# An antibody Fv against the tRNA-binding domain of phenylalanine–tRNA ligase

A single target lysine, held by two aspartates and an asparagine of the antibody, is the most distinctive residue of this site. An arginine on a nearby loop and a patch of nonpolar side chains make up much of the rest. The target is the tRNA-binding domain of the phenylalanine–tRNA ligase beta subunit from Brucella suis biovar 1.

Target sequence: RAAFRAFTIARVLTATRHPDADKLQVLSVDTGDGKPVQVVCGAPNARAGLVGVLGRPGDYVPGLDVTLSVGKIRGVESFGMMCSERELELSDEHNGIIDLAENAPVGTSFA

Starting Fv: VH: QVQLVQSGAEVKKPGASVKVSCKASGYKFGVHAHHWVRQAPGQGLEWMGYINLFLGENKYNEKFKGKATMTSDTSASTAYMELSSLRSDDTAVYYCARGEFLQDDLAYWGQGTTVTVSS VL: DIVMTQSPSTLSASVGDRVTITCKASQSISDNLAWYQQKPGKAPKLLISDASTLQSGVPSRFSGSGSGTEFTLTISSLQPDDFATYFCQQNLIPPFTFGQGTKLEIK

The predicted pose of the binder on its target:
Amino acid sequence: RAAFRAFTIARVLTATRHPDADKLQVLSVDTGDGKPVQVVCGAPNARAGLVGVLGRPGDYVPGLDVTLSVGKIRGVESFGMMCSERELELSDEHNGIIDLAENAPVGTSFA
Amino acid sequence: QVQLVQSGAEVKKPGASVKVSCKASGYKFGVHAHHWVRQAPGQGLEWMGYINLFLGENKYNEKFKGKATMTSDTSASTAYMELSSLRSDDTAVYYCARGEFLQDDLAYWGQGTTVTVSS
Amino acid sequence: DIVMTQSPSTLSASVGDRVTITCKASQSISDNLAWYQQKPGKAPKLLISDASTLQSGVPSRFSGSGSGTEFTLTISSLQPDDFATYFCQQNLIPPFTFGQGTKLEIK
Repeated sequence: RAAFRAFTIARVLTATRHPDADKLQVLSVDTGDGKPVQVVCGAPNARAGLVGVLGRPGDYVPGLDVTLSVGKIRGVESFGMMCSERELELSDEHNGIIDLAENAPVGTSFA
Repeated sequence: QVQLVQSGAEVKKPGASVKVSCKASGYKFGVHAHHWVRQAPGQGLEWMGYINLFLGENKYNEKFKGKATMTSDTSASTAYMELSSLRSDDTAVYYCARGEFLQDDLAYWGQGTTVTVSS
Repeated sequence: DIVMTQSPSTLSASVGDRVTITCKASQSISDNLAWYQQKPGKAPKLLISDASTLQSGVPSRFSGSGSGTEFTLTISSLQPDDFATYFCQQNLIPPFTFGQGTKLEIK
């Protein structure tokens, strides 16, 4: 639980197709502070309204064995990652990014 | 540590094929894009293409379509590039390379594989 | 394809000199430019990403600047270890083309 203290429950506000990569979307993600985070996402289940788990630069993602930094794909910056259960080592499921109940407490720690 | 170790030098005759391997260690292979870059003797660098298994995306430089085939074996943590119908102007050093997560700047390089095509 | 043109093709300089290498893109690439150093018989080494971000372990005498179509790599005080060939590469639009290279030679 302590390993995910920095990961934040967050809501996807918008999801638009990446201008230069057909399988990717550019998400605007709300963490409850009025300053949405831009995230590039390849998960097929990402959509506006989804409440999930956001990792940010500096957070370690155990299922990938990477510490996140600002990504950049074809000129579009990604300031975080909407995580899957596999990426956080919570299960071996292949269900895309974590999709929490609509009333999950956006802006709070996932720990 | 991230390491990319490539297969050894190859000497081939025109018309043959060659398959260069790039064995990855120190990271999860399917998480990063792997690029191929060639350098003909005394020449500059040419980007050949990449496979990004994490994003489900690949791209070839059009110059090398039909010549090069890139593949990956995740269970062996190995990227491959096969060159077909070799000609003398395919003589070059072939590098595999990888960026940091979700970046295309090539921070890690294999040692290179020299492919020599001569009659 | 975006054409990357470096100048000069060859640069002769002495230890201690300040040197500048330029890279021009045939169209705007914003800051999507990397610089590499290559010594004979060795793989290239990434020096700078995103036009100006110095990579870990790269000496602070290296710096990059520019945006859009014109970019520079500067070595503020040349050291013996810096004699090599330098390449720029754009990574905005595939194919991710390299410049033709600049060979930095000891004078």

All structures and binding outcomes here are computed, not measured. Antibody residues are marked HC (heavy chain) or LC (light chain) and numbered sequentially along each chain; unmarked residues belong to the target. Each step makes its swaps on the baseline, the best design so far.

## The Leu64 patch and its surroundings

Step 1 is HC K28W + LC P94Y. HC Lys28 lies along Gly63, Leu64 and Asp65 and hydrogen-bonds to the Gly63 backbone, while LC Pro94 rests against Arg74. Swap in this pair and the binder is predicted to end up weaker. The tryptophan covers the same residues but loses the hydrogen bond. That loss may outweigh the tyrosine's new bond to Arg74, though either swap could be responsible.

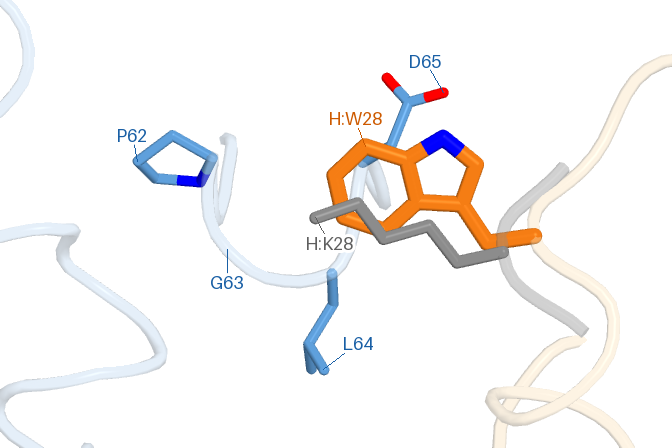
HC K28W beside Gly63, Leu64 and Asp65, with the old side chain gray, the new one orange and target residues blue. These views use one predicted model apiece and draw its polar contacts as dashes; the text goes by what most predictions agree on, which may be fewer bonds.

Step 2, HC V31M + HC F54S, changes two side chains that lean on Leu64. The variant's affinity is estimated to be far lower than the baseline's. No reliable bound arrangement emerges, so its contacts are unknown. Serine plausibly leaves the leucine short of nonpolar cover, and methionine may fit poorly.

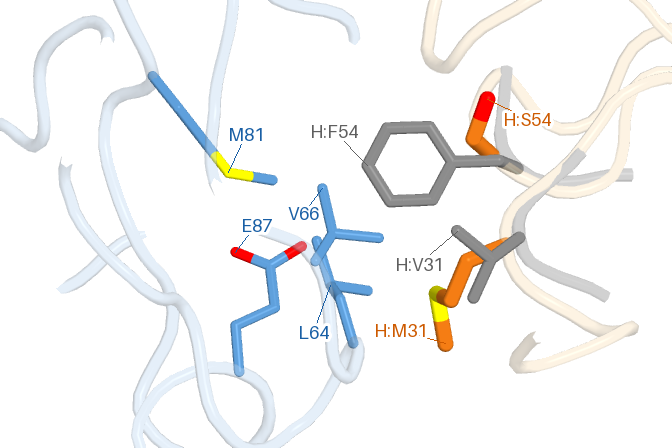
HC V31M + HC F54S with Leu64, Val66, Met81 and Glu87.

Step 3 is HC F101H + LC N32G. HC Phe101, in CDR-H3, spans Leu64, Val66, Leu68 and Met81, and LC Asn32 hydrogen-bonds to Lys72. The affinity prediction is a steep decline from the baseline. The binder cannot be placed with confidence, perhaps because a more polar ring and a missing amide weaken two regions at once.

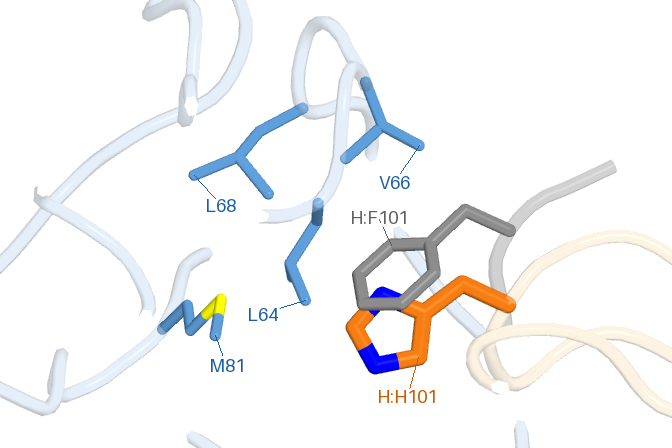
HC F101H, overlaid on the earlier design's pose, with Leu64, Val66, Leu68 and Met81.

Step 4, HC F101L + LC P94D, replaces the same ring and the proline against Arg74. With these swapped in, the binder is expected to be weaker. The leucine only grazes the four nonpolar residues, and the aspartate finds no stable partner. Hydrophobicity without the ring's reach seems insufficient, although losing the proline may also matter.

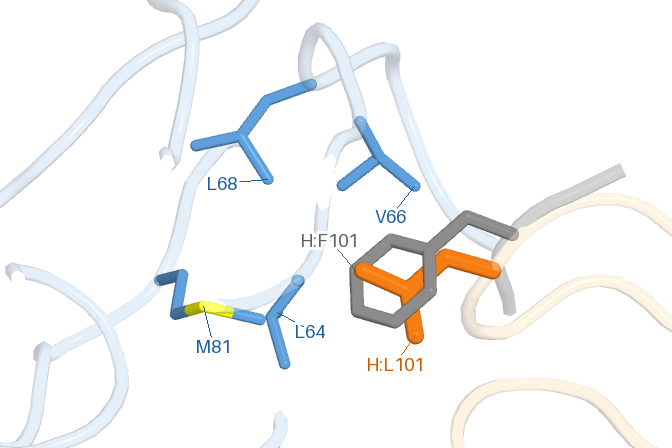
HC F101L with Leu64, Val66, Leu68 and Met81.

Step 5, HC F54I + HC F101S, exchanges both phenylalanines that meet Leu64. Estimated affinity falls far below the baseline's. The modelled complex is too uncertain to read, but a small, polar serine is unlikely to cover the patch as a ring does.

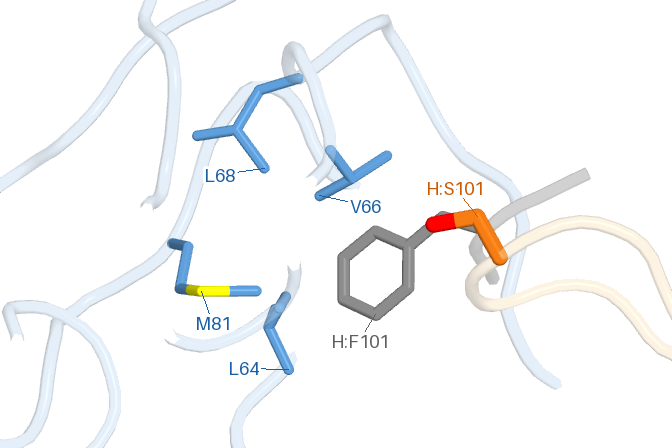
HC F101S facing Leu64, Val66, Leu68 and Met81.

Step 6, HC K28E + HC F101I, alters the lysine bonded to Gly63 and the ring spanning the patch. The computed result is a large decline in affinity. The glutamate keeps only Leu64 and the isoleucine only Val66. A carboxylate cannot donate lysine's hydrogen bond, and both losses probably contribute.

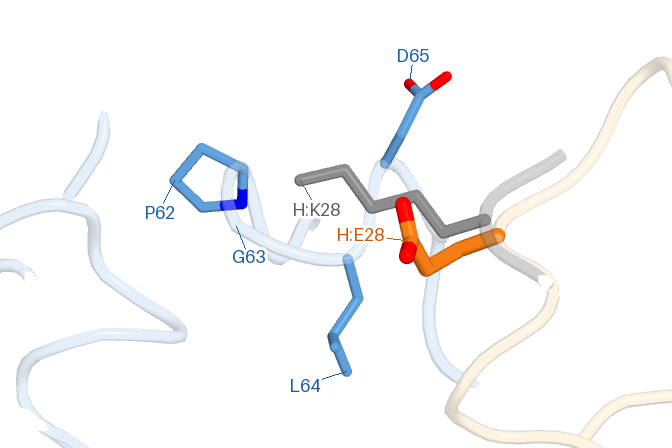
HC K28E near Pro62, Gly63, Leu64 and Asp65.

## CDR-H2 and its partner loops

Step 7 is HC F54Y + LC I93T. HC Phe54 touches Leu64, whereas LC Ile93 has no lasting target contact. Swap these in and the binder is predicted to bind much like the baseline, which stays. The tyrosine keeps Leu64 and hydrogen-bonds to Glu87, but HC Phe101 loses Met81, possibly cancelling the gain. The threonine remains unengaged.

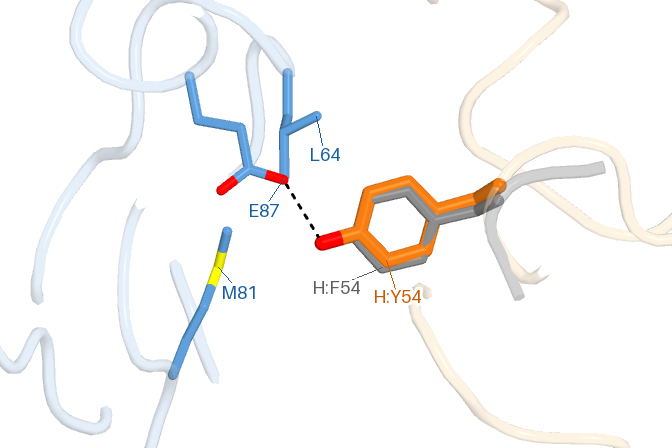
HC F54Y with Leu64, Met81 and Glu87.

Step 8, HC K28F + HC V31D, changes two CDR-H1 neighbors of Leu64, including the lysine bonded to Gly63. This variant's estimated affinity is much lower than the baseline's. No dependable structure results. Phenylalanine cannot supply the hydrogen bond, and a charge against leucine is probably costly.

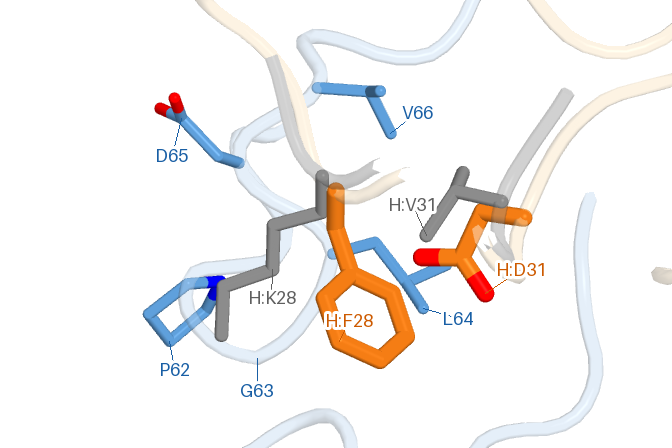
HC K28F + HC V31D, overlaid on the earlier design's pose, beside Pro62 through Val66.

Step 9, HC F54Y + LC L92D, changes the ring on Leu64 and a leucine that brushes Arg74 and Gly75. The affinity prediction is a decline. The tyrosine again reaches Glu87, HC Phe101 again loses Met81, and HC Gln103 gains a bond to Ser69. Comparison with step 7 casts suspicion on the aspartate, which brings a charge to the interface without forming a salt bridge.

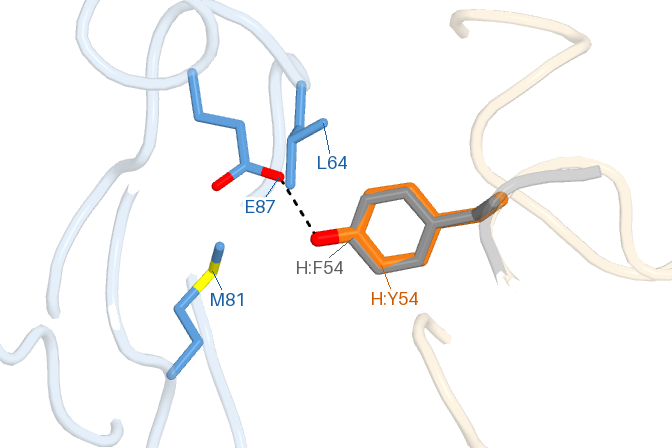
HC F54Y beside Leu64, Met81 and Glu87.

Step 10, HC V31D + HC F54A, returns to the valine and ring touching Leu64. Swap in both and the binder comes out far weaker in the prediction. Its placement is unresolved. As in step 2, reduced nonpolar cover for Leu64 is a reasonable explanation.

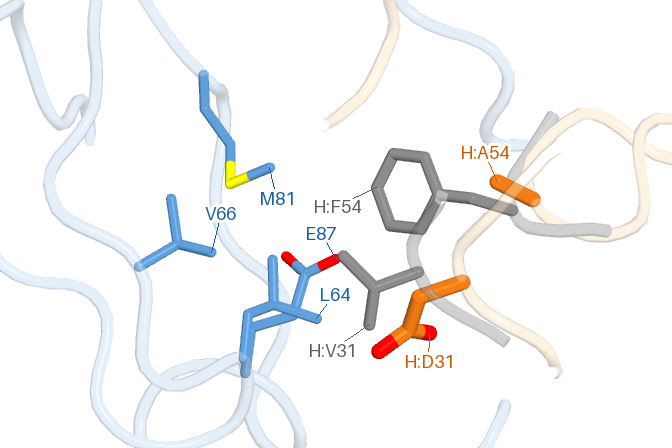
HC V31D + HC F54A with Leu64, Val66, Met81 and Glu87.

Step 11, HC F54W + HC K59M, changes that ring and a lysine lying against the like-charged Arg74. Affinity is estimated to be close to that of the baseline, and neither swap is kept. The tryptophan touches Met81 as well as Leu64, while the methionine removes the charge pairing but scarcely reaches Arg74. Together with step 7, this suggests that HC position 54 accepts various aromatic rings.

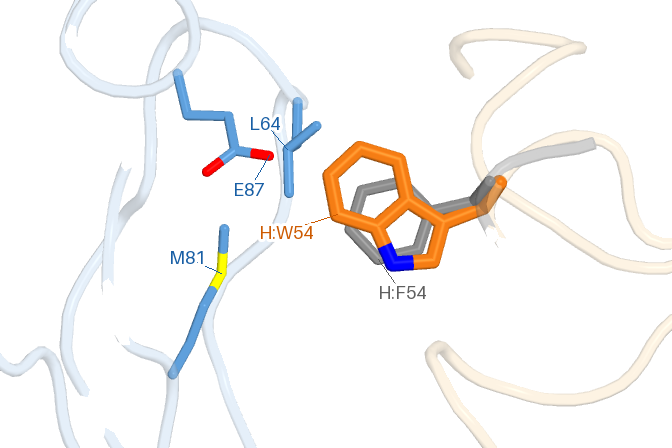
HC F54W with Leu64, Met81 and Glu87.

## CDR-H3 and the Lys72 strand

Step 12, HC F101A + LC D50E, replaces the ring over the patch and an aspartate salt-bridged to Lys72. Predicted affinity shows a sharp decline. There is no trustworthy complex to inspect, but alanine presumably leaves the patch bare, and the longer acid may add to the cost.

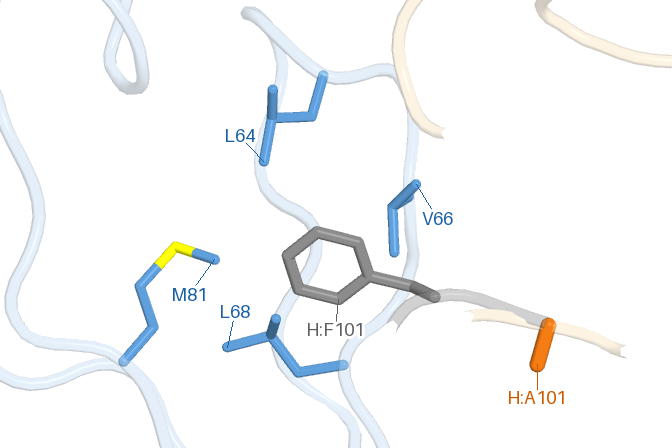
HC F101A with Leu64, Val66, Leu68 and Met81.

Step 13, HC Y50L + HC F101V, changes a tyrosine hydrogen-bonded to Arg74 along with the same ring. These swaps leave a binder that is expected to be weaker. The leucine makes no lasting contact, and the valine reaches only Val66. Arg74 gains a salt bridge to HC Asp104 and contact with LC Phe96, apparently too little to compensate.

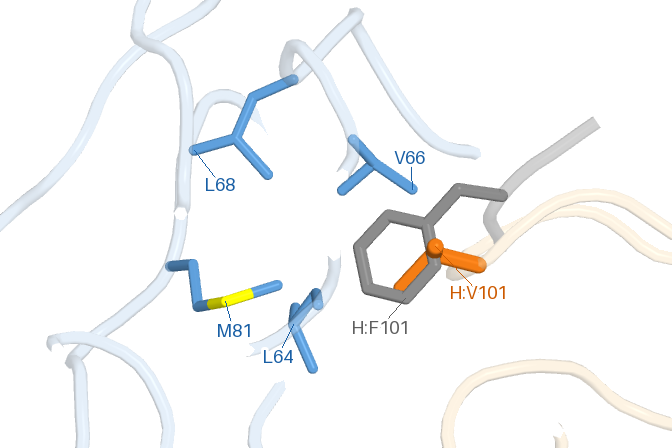
HC F101V facing Leu64, Val66, Leu68 and Met81.

Step 14 is HC L55I + HC Q103R. HC Leu55 rests on Leu24, and HC Gln103 hydrogen-bonds to the Val70 backbone. The variant's affinity is estimated to be far higher, and it becomes the baseline. Both contacts survive, and the arginine also lies against Gly71. Elsewhere, LC Leu92 settles onto Arg74 and HC Leu102 loses Ile73. The long arginine may fit the strand more closely, but its share cannot be separated from the isoleucine's.

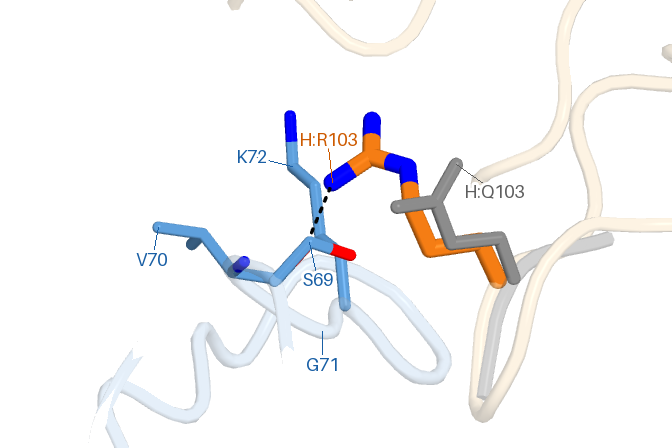
HC Q103R along Ser69, Val70, Gly71 and Lys72.

Step 15 is HC N58L + HC L102M. HC Asn58 has no stable target partner, while HC Leu102 forms a backbone-to-backbone hydrogen bond with Lys72. The affinity prediction is an improvement, so both swaps join the baseline. The methionine keeps that bond and reaches Val40, probably helped by its flexible, unbranched chain. HC Leu58 stays unengaged, though an indirect contribution is possible.

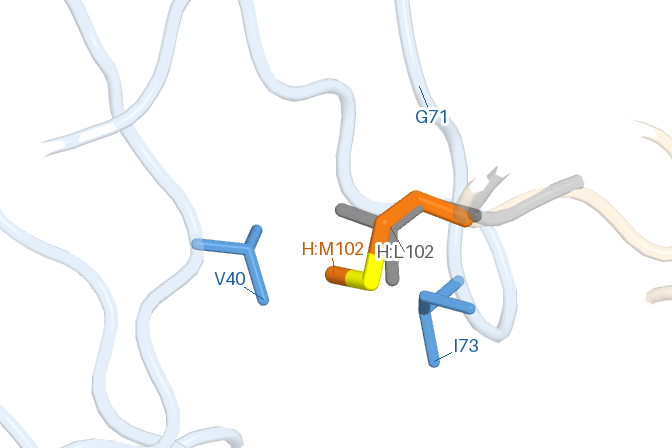
HC L102M with Val40, Gly71 and Ile73.

Step 16, LC N32Q + LC D50E, lengthens the amide hydrogen-bonded to Lys72 and an acid salt-bridged to it. Swap in the pair and the binder is modelled as weaker. The glutamate retains the salt bridge, but the glutamine touches Lys72 without bonding, and HC Phe101 loses Met81. Recognition of this lysine appears to depend on spacing as well as chemistry.

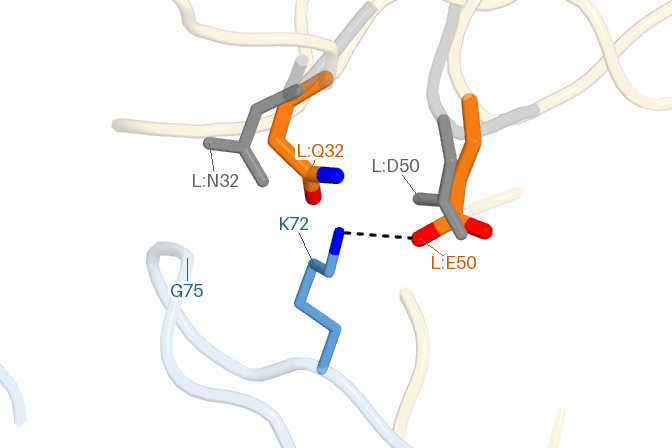
LC N32Q + LC D50E with Lys72 and Gly75.

## The heavy-chain periphery

Step 17, HC L53H + HC G99P, changes two residues with no persistent target contact. Estimated affinity is close to the baseline's, and the swaps are not retained. Neither new residue engages the target. Arg74 gains HC Asp104 and LC Phe96 as partners while parting from HC Lys59 and LC Leu92, seemingly an even trade.

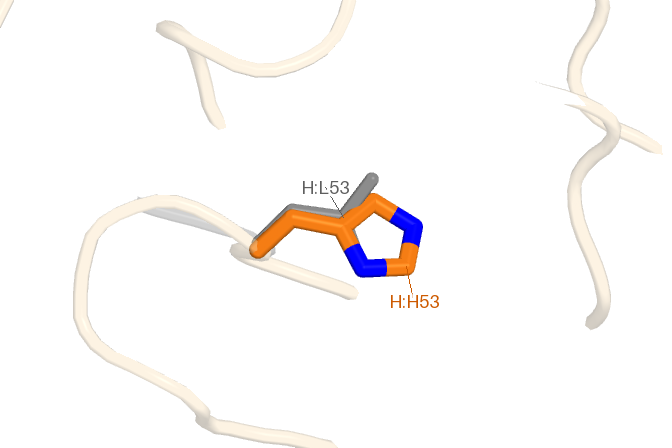
HC L53H, with no target residue near enough to draw.

Step 18, HC L53H + HC G56D, changes the same unengaged leucine and a glycine whose backbone hydrogen-bonds to Lys23. Predicted affinity shows no real departure from the baseline, which stands. The histidine again finds no partner, while the aspartate lies against Lys23 and replaces the backbone bond with a salt bridge. The cost of stripping water from those charges may offset their attraction.

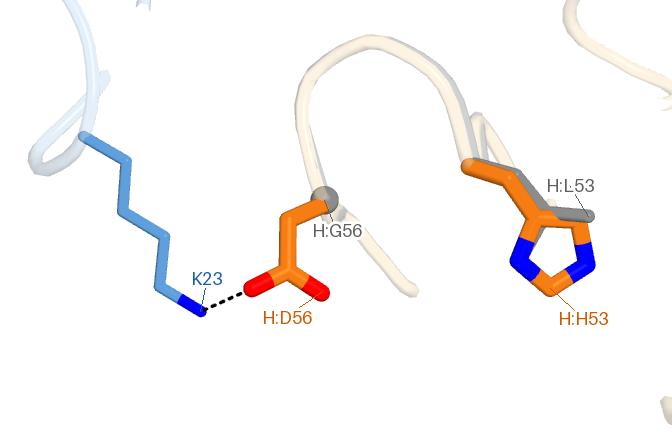
HC G56D + HC L53H with Lys23.

## The interface as a whole

The best design is the baseline from step 15, carrying HC L55I + HC N58L + HC L102M + HC Q103R. It is predicted to bind far better than the starting Fv, and its interface is modelled with confidence.

Final Fv: VH: QVQLVQSGAEVKKPGASVKVSCKASGYKFGVHAHHWVRQAPGQGLEWMGYINLFIGELKYNEKFKGKATMTSDTSASTAYMELSSLRSDDTAVYYCARGEFMRDDLAYWGQGTTVTVSS VL: DIVMTQSPSTLSASVGDRVTITCKASQSISDNLAWYQQKPGKAPKLLISDASTLQSGVPSRFSGSGSGTEFTLTISSLQPDDFATYFCQQNLIPPFTFGQGTKLEIK

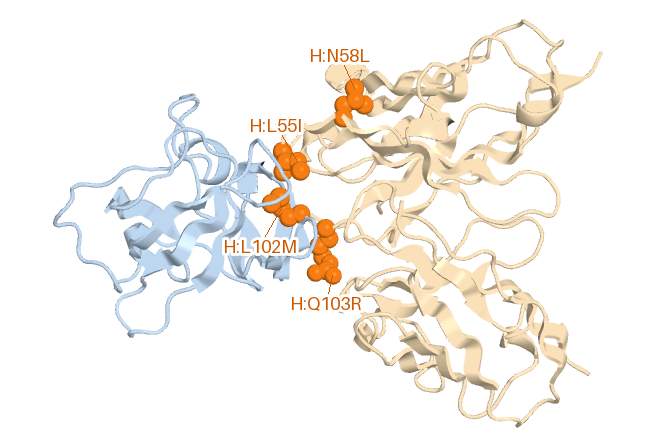
The final complex, with the target pale blue, the binder pale orange and side chains that differ from the start as orange spheres.

Over the Leu64 patch, the predictions favor broad nonpolar cover: HC Phe101, HC Val31 and an aromatic ring at HC position 54, with HC Lys28 bonding to Gly63 alongside. On the Lys72 strand they favor the long side chains of HC Met102 and HC Arg103, which add contact while preserving hydrogen bonds to the target backbone. These come with HC Ile55 on Leu24 and the unengaged HC Leu58. Lys72 is best served by the short polar set of LC Asp31, LC Asn32 and LC Asp50. Arg74 is held by HC Tyr50 and HC Glu57, with LC Leu92 and LC Pro94 against it.

Because every swap is paired, single-position preferences remain inferences. Within that limit, the predictions argue against smaller or more polar residues at HC position 101, acids beside Leu64, longer partners for Lys72, and aspartates placed in CDR-L3 merely because Arg74 is near.